# Reading a nanobody interface with Ripening-related protein 1

The starting design is a 113-residue nanobody that sits against a mostly loop-built patch of Ripening-related protein 1 from Petrosaviidae. All structures and binding changes here are a model's predictions rather than experimental observations.

Target sequence, possibly a single domain: MTLNSFAKGGDGGGPSECDNKYHPDDEMVVALSTGWFDGMSRCLKNIMINANGNSVLAKVVDECNSVNGCDKDHDFQTPCANNIVDASPAVWKVLGIPKEVREHSIIWSDA

Starting nanobody: EVQLVESGGGVVQPGGSLRLSCVASRIDISDDVMAWYRQTPGNQRDWLATINTGGRTGYADSVKGRFTVSRDNAKNTVYLQMNSLRPEDTALYYCRDNTNDYWGQGTLVTVSS

Predicted structure:
Amino acid sequence: MTLNSFAKGGDGGGPSECDNKYHPDDEMVVALSTGWFDGMSRCLKNIMINANGNSVLAKVVDECNSVNGCDKDHDFQTPCANNIVDASPAVWKVLGIPKEVREHSIIWSDA
Amino acid sequence: EVQLVESGGGVVQPGGSLRLSCVASRIDISDDVMAWYRQTPGNQRDWLATINTGGRTGYADSVKGRFTVSRDNAKNTVYLQMNSLRPEDTALYYCRDNTNDYWGQGTLVTVSS
């Protein structure tokens, strides 16, 4: 799990792929790496995240692109690693994981 | 009451084509993420295609290149164009509003010689 802001002017760039909207930092939302995003199959569906002894639901709103990055159309972002959940600050807070670590191991399932 | 109503199902020969429609009532779907699923007896619903609010589409590998999802927001309608149909495409086809979590009742497609 990595940290991302889906808000306007956040570090995620443009609006979310699923709905073309920005999402505030207090919303329980995630982006999935390309293989898990699965061609939009999970758009606006919940996943269950388990980490730090906690379980939370988060809505899939975006792709963390593992194939297309580092170009103008992706705001010159580094391509997302495989098998990543890129989670909003709210998800990190509810799991009780310090955002300063920037990356934390999780288990997730379809909800 | 909000309704999604699928239509256009029927019996078609292998290699044939059908166009499914999903008409929404009492809800405006222009700003909604819409999807198509299908279900065979004894199985869970399988995702087929999604169309976002901006018109970008995604497809399951089993239907890529054969099925096309589209929308006409003026008619409050989503379509599934199904080409090169196979017997394994025989199923009950559902429209879903992913934004508001509504399902249609389904339309039956039978591909049989």

Numbering is sequential along each chain, not by an antibody scheme. In the binder's CDR1, Asp31 forms a salt bridge with target Lys21, and Val33 rests against Asp19 and Leu44. In CDR2, Thr50 and Asn52 lie against target Met40, Asn52 and Thr53 hydrogen-bond to the backbones of Glu17 and Asp19 respectively, and Arg56 pairs with Glu17 and Glu63.

In the framework, Trp47 covers target Gly39 to Ser41, and Tyr37 hydrogen-bonds to Lys45. In CDR3, Arg96 lies near that lysine, while Asn98 touches target Leu44 and bonds to the backbone of Cys43.

Each candidate mutates the baseline, meaning the best design so far, and is compared with it.

## Candidate 1: p.Thr53Asn

Problem: What happens when p.Thr53Asn puts an amide into CDR2?

Solution: The mutation is predicted to strengthen binding greatly. Asn53 keeps threonine's hydrogen bond to the backbone of target Asp19, nestles against that residue and adds a hydrogen bond to Asn20. Its longer polar reach appears to suit this loop. This candidate becomes the baseline.

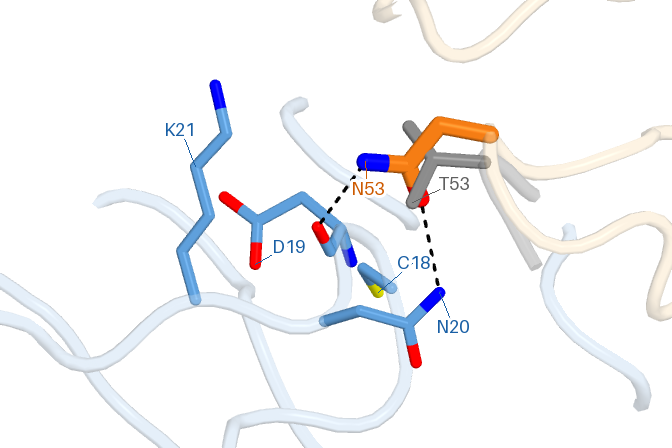
The p.Thr53Asn site, with the old side chain in gray, the new one in orange and target Cys18 to Lys21 in blue. Here and below, any dashes link polar atoms that lie close in one sampled model; only those that persist from model to model count as bonds in the text.

## Candidate 2: p.Arg96Glu

Problem: How does reversing a CDR3 charge with p.Arg96Glu play out?

Solution: Predicted affinity falls. Glu96 replaces a like-charge encounter with a salt bridge to target Lys45. However, binder Asn53 loses its close fit to Asp19 and its bond to Asn20, and Thr50 loses a hydrogen bond that the baseline makes to the Met40 backbone. These losses may outweigh the new pair, and Arg96 stays.

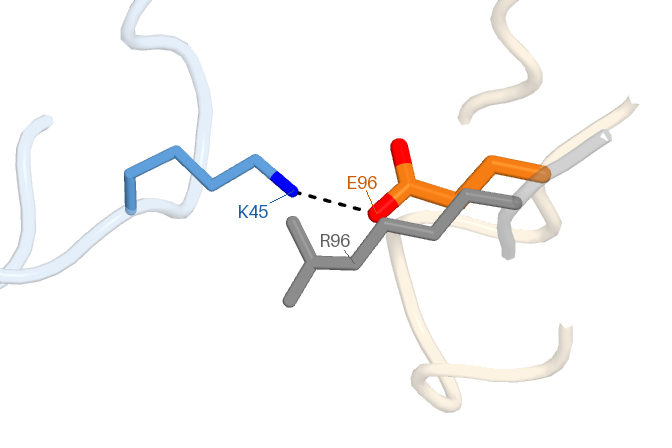
The p.Arg96Glu mutation beside target Lys45.

## Candidate 3: p.Asp31Glu and p.Asn98Ile

Problem: What follows from combining p.Asp31Glu in CDR1 with p.Asn98Ile in CDR3?

Solution: The modelled interface deteriorates sharply, so neither is kept. The longer Glu31 loses the salt bridge to target Lys21. Ile98 leans on Leu44, but its hydrocarbon side chain cannot replace the bond to the Cys43 backbone. Binder Thr50, Asn52 and Asn53 also lose contacts with Met40 or Asp19. The blame cannot be divided between the mutations.

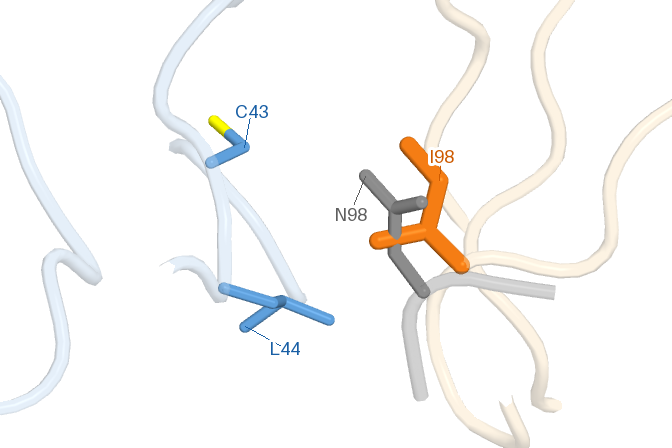
The p.Asn98Ile mutation with target Cys43 and Leu44.

## Candidate 4: p.Asp31Glu and p.Arg96Tyr

Problem: And if p.Asp31Glu is paired with p.Arg96Tyr?

Solution: This pair is predicted to weaken binding. Tyr96 removes the positive charge near target Lys45 but only grazes it. Glu31 again misses Lys21, and the same CDR2 contacts disappear. That recurrence casts suspicion on Glu31 without isolating it. The baseline stands.

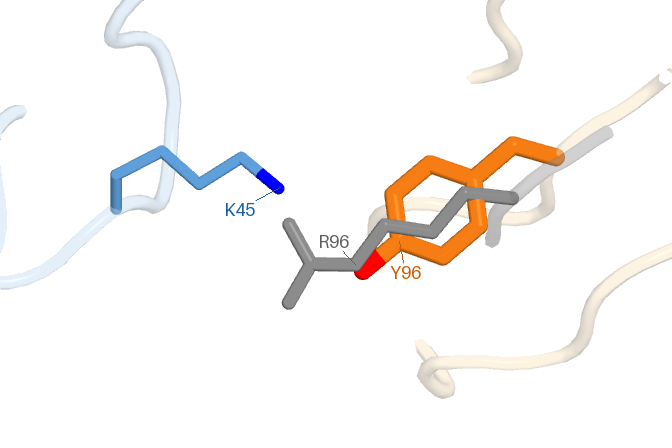
The p.Arg96Tyr mutation next to target Lys45.

## Candidate 5: p.Thr57Ile and p.Gly58Asn

Problem: How does CDR2 respond to p.Thr57Ile together with p.Gly58Asn?

Solution: The combination is expected to hurt badly and is dropped. In the baseline, Thr57 brushes target Met40, and Gly58 brushes Gly39 and Met40. The candidate cannot be placed reliably, so its contacts are unknown. Crowding is possible, but either mutation could be responsible.

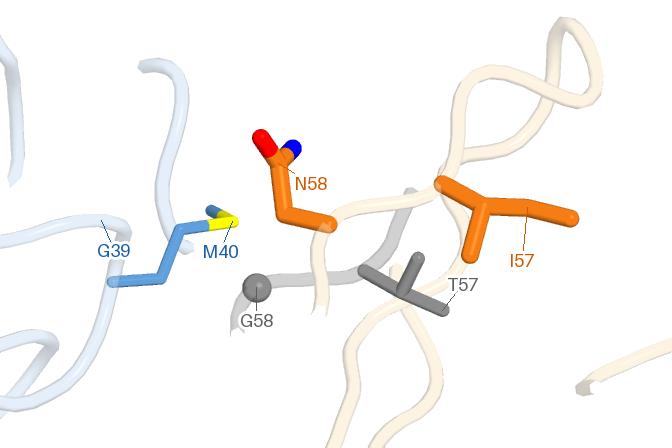
The p.Thr57Ile and p.Gly58Asn mutations with target Gly39 and Met40.

## Candidate 6: p.Asn52Leu and p.Arg96Ala

Problem: What do two nonpolar replacements, p.Asn52Leu and p.Arg96Ala, bring?

Solution: Predicted affinity falls steeply. Leu52 lies against target Cys18 and Met40 but gives up asparagine's bond to the Glu17 backbone, while Ala96 makes no lasting contact. Binder Asp31, Val33 and Thr50 also lose their links to Lys21, Asp19 and the Met40 backbone, respectively. The missing Glu17 bond may contribute, though the mutations are not separated. Both are discarded.

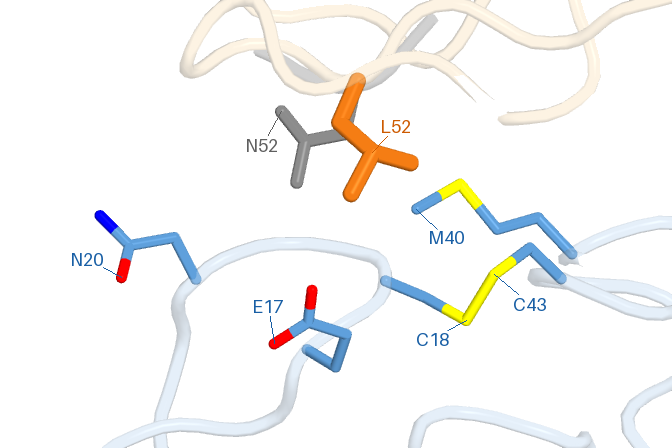
The p.Asn52Leu mutation among target Glu17, Cys18 and Met40.

## Candidate 7: p.Arg96Pro

Problem: What does p.Arg96Pro do at the base of CDR3?

Solution: The modelled interface improves. Pro96 has no persistent contact with the target, but the like charge beside Lys45 is gone. Removing that repulsion without disturbing other contacts may explain the gain, and proline may also restrain the loop. Pro96 joins Asn53 in the baseline.

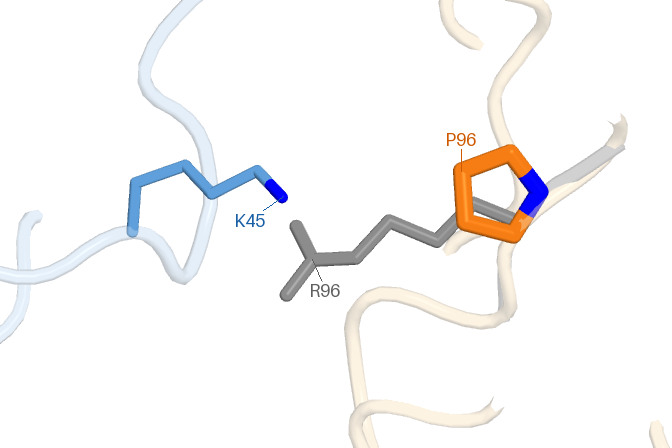
The p.Arg96Pro mutation near target Lys45.

## Candidate 8: p.Gly58Ala

Problem: How much difference does one methyl group make in p.Gly58Ala?

Solution: It is predicted to weaken binding severely, so Gly58 remains. Ala58 presses against target Gly39 and Met40, which glycine only skims. More contact is not necessarily better: the surfaces may need to approach closely here, or the binder may rely on glycine's backbone freedom.

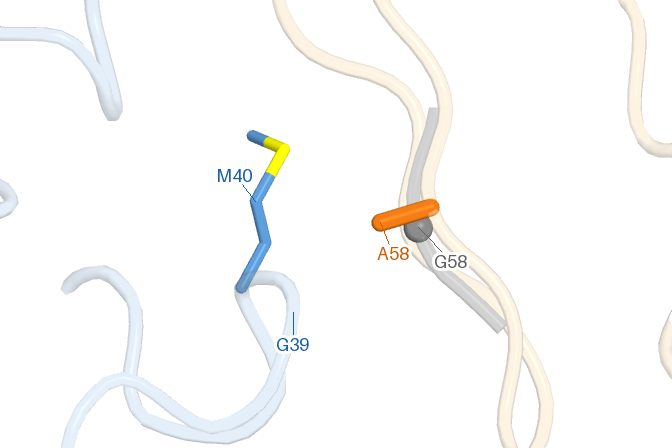
The p.Gly58Ala mutation facing target Gly39 and Met40.

## Candidate 9: p.Asn53Ile

Problem: What comes of making this CDR2 position hydrophobic with p.Asn53Ile?

Solution: Predicted affinity falls a long way, and the mutation is set aside. Asn53 hydrogen-bonds to target Asp19 and Asn20, whereas the isoleucine candidate has no dependable placement. A branched hydrocarbon is probably a poor partner for this polar loop.

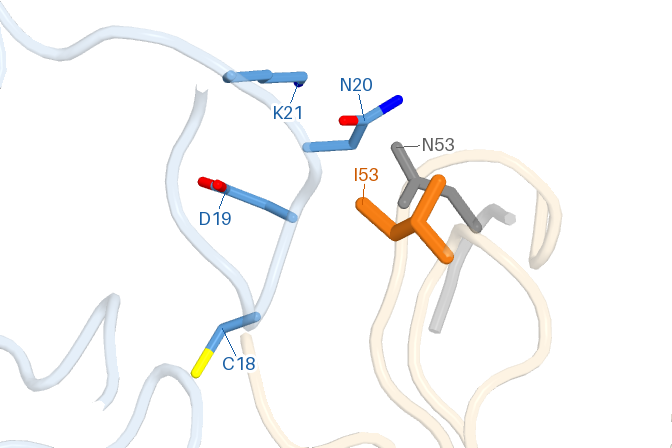
The p.Asn53Ile mutation beside target Cys18 to Lys21.

## Candidate 10: p.Thr99Asn

Problem: How does p.Thr99Asn in CDR3 fare on the current baseline?

Solution: It is expected to hurt considerably, and Thr99 is retained. Threonine's light touch on target Leu44 gives way to no stable contact, and binder Thr50 loses its bond to the Met40 backbone. These small changes do not fully explain so large an effect.

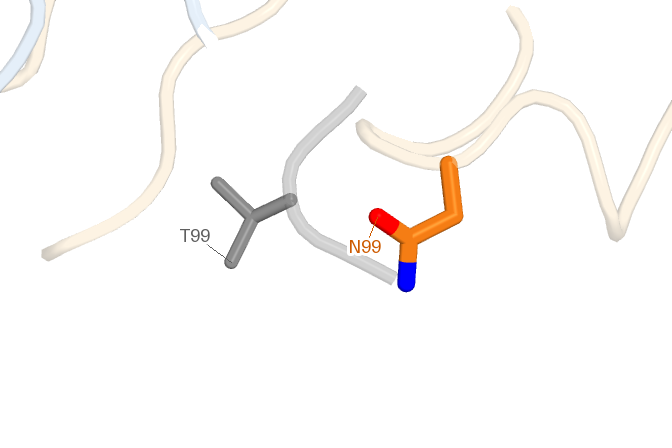
The p.Thr99Asn site, with the old binder laid onto the new pose and no target residue near enough to draw.

## Candidate 11: p.Asn53His

Problem: What happens when p.Asn53His exchanges an amide for a polar ring?

Solution: The modelled interface deteriorates greatly. No trustworthy pose emerges to show whether histidine can replace asparagine's bonds to target Asp19 and Asn20. Polarity alone seems insufficient, and size and bonding geometry probably matter too. Asn53 stays.

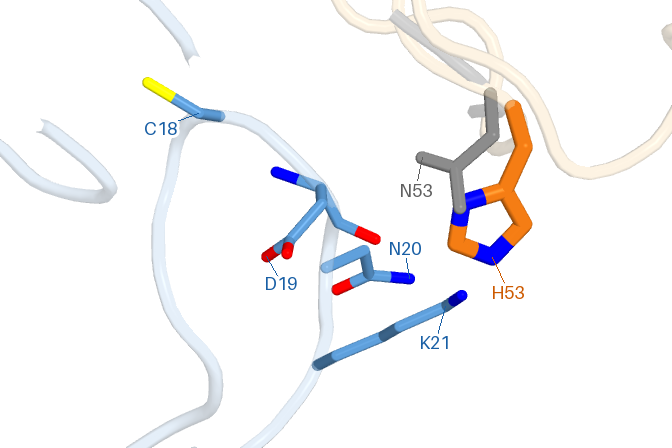
The p.Asn53His mutation alongside target Cys18 to Lys21.

## Candidate 12: p.Asn52Gln

Problem: What is the effect of lengthening a CDR2 amide with p.Asn52Gln?

Solution: The mutation is predicted to weaken binding markedly and is not adopted. Asn52 bonds to the target's Glu17 backbone while resting on Met40, but with glutamine the binder's placement becomes uncertain. One extra methylene may carry the amide past its partner.

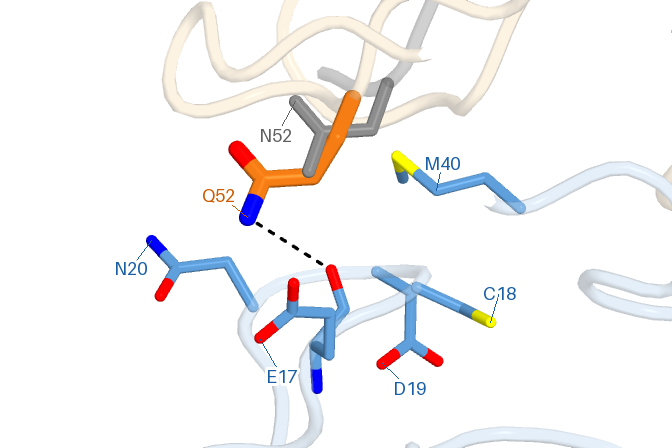
The p.Asn52Gln mutation with target Glu17 to Asn20 and Met40.

## Candidate 13: p.Pro96Glu and p.Thr99Asn

Problem: What results when p.Pro96Glu and p.Thr99Asn enter CDR3 together?

Solution: Predicted affinity rises. Where proline had no steady partner, Glu96 forms a salt bridge with target Lys45. Asn99 sits more fully against Leu44 than threonine did, and binder Asn98 regains contact with that leucine.

Glu96 and Asn99 were each unfavorable when introduced singly into earlier baselines. They seem to depend on one another, perhaps by settling CDR3 along the target's strand. Both enter the baseline.

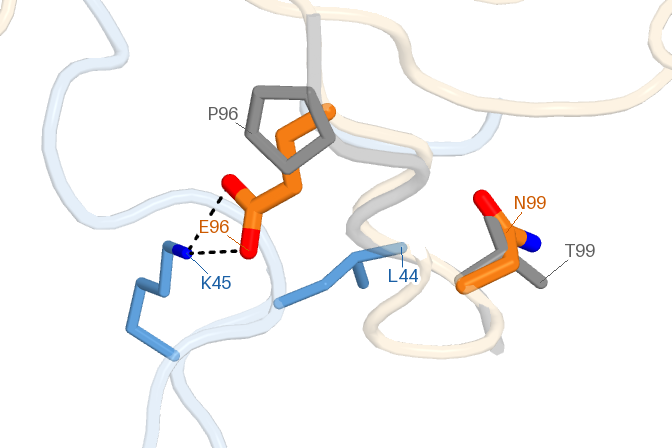
The p.Pro96Glu and p.Thr99Asn mutations with target Leu44 and Lys45.

## Candidate 14: p.Asp31Lys

Problem: How does the charge reversal p.Asp31Lys in CDR1 turn out?

Solution: It is expected to hurt greatly, so Asp31 is kept. Aspartate pairs with target Lys21, and lysine would bring a like charge to that spot. Repulsion and a lost salt bridge are plausible causes, although the candidate's pose is too uncertain to confirm either.

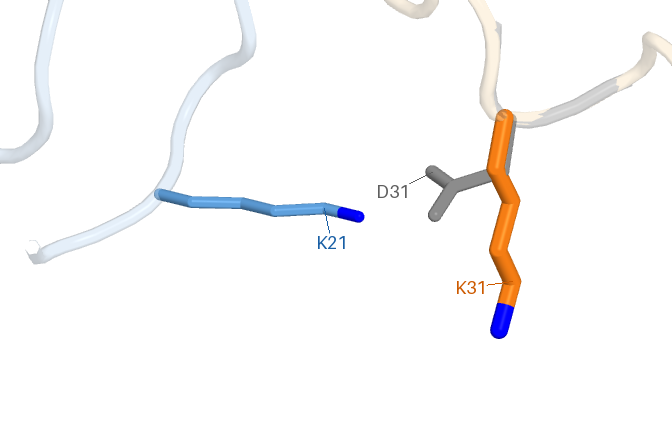
The p.Asp31Lys mutation near target Lys21, with the variant laid onto the earlier design's pose.

## Candidate 15: p.Asn52Val

Problem: What does a small branched side chain do in p.Asn52Val?

Solution: Predicted affinity falls heavily. Val52 loses the bond to the target's Glu17 backbone and only skims Cys18 and Met40. Binder Asp31 loses Lys21, Val33 loses Asp19, and Asn53 loses its backbone bond to Asp19. Asn52 appears to position its neighbors, and it remains.

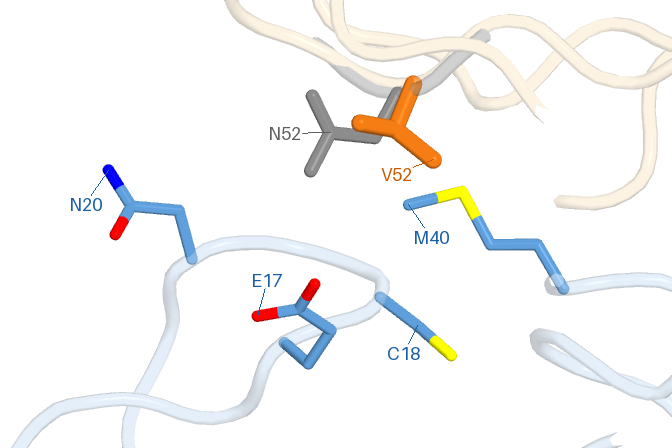
The p.Asn52Val mutation among target Glu17, Cys18 and Met40.

## Candidate 16: p.Thr50Ile and p.Gly58Tyr

Problem: What follows when p.Thr50Ile and p.Gly58Tyr add bulk to CDR2?

Solution: The modelled interface deteriorates drastically, and neither is carried forward. In the baseline, Thr50 rests on target Met40 and Gly58 lightly touches Gly39 and Met40. The candidate yields no credible pose. Tyr58 is suspect because even alanine was unfavorable there, but the effect of Ile50 is unresolved.

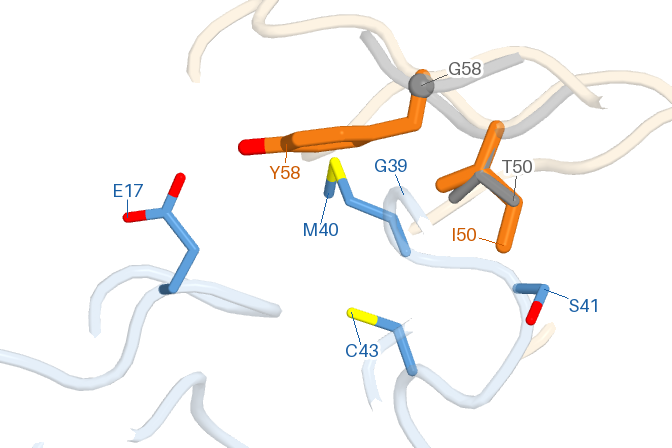
The p.Thr50Ile and p.Gly58Tyr mutations near target Gly39 to Ser41, with the variant laid onto the earlier design's pose.

## Candidate 17: p.Asn99Tyr

Problem: How does an aromatic ring in CDR3 fare with p.Asn99Tyr?

Solution: It is predicted to weaken binding substantially, and Asn99 stays. Both side chains lie against target Leu44, so the contacts do not explain the difference.

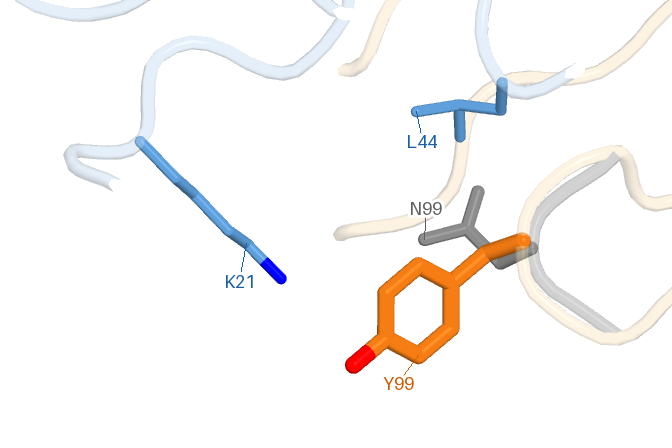
The p.Asn99Tyr mutation with target Lys21 and Leu44.

## The resulting design

The best design is candidate 13, which differs from the start by p.Thr53Asn, p.Arg96Glu and p.Thr99Asn. Its interface is modelled with confidence, and its predicted binding is far stronger than the starting design's.

Final nanobody: EVQLVESGGGVVQPGGSLRLSCVASRIDISDDVMAWYRQTPGNQRDWLATINNGGRTGYADSVKGRFTVSRDNAKNTVYLQMNSLRPEDTALYYCEDNNNDYWGQGTLVTVSS

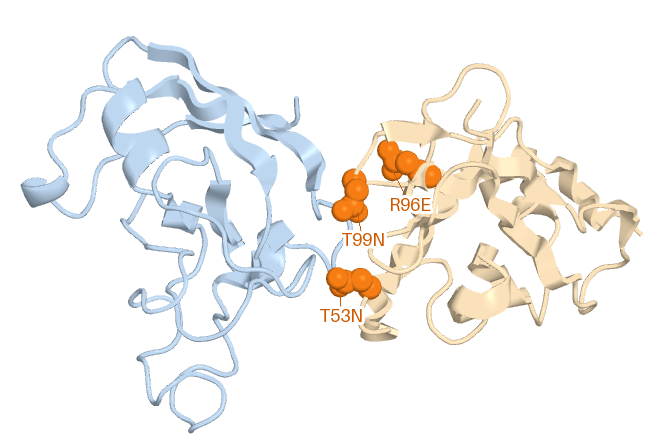
The whole final complex, with the target pale blue, the binder pale orange and the side chains that differ from the start as orange spheres.

## What this target wants from a binder

Along the target's Glu17 to Lys21 loop, the predictions favor short, well-placed polar side chains: Asn52 for the Glu17 backbone, Asn53 for Asp19 and Asn20, and Asp31 for Lys21. They disfavor hydrophobic or larger replacements at 52 and 53, and a positive charge at 31. Binder Arg56, which pairs with Glu17, and Val33, which spans Asp19 and Leu44, contribute contacts but were never varied.

Around target Gly39 to Ser41, the favored design keeps Trp47 and Thr50 against the surface and glycine at 58, where even a methyl group is costly in the model.

At target Cys43 to Lys45, the predictions favor Glu96 and Asn99 as a pair, alongside Asn98 and its bond to the Cys43 backbone. They argue against arginine at 96, tyrosine at 99, and adopting either half of the pair alone. Throughout, an added contact is best judged together with the neighboring contacts it preserves or displaces.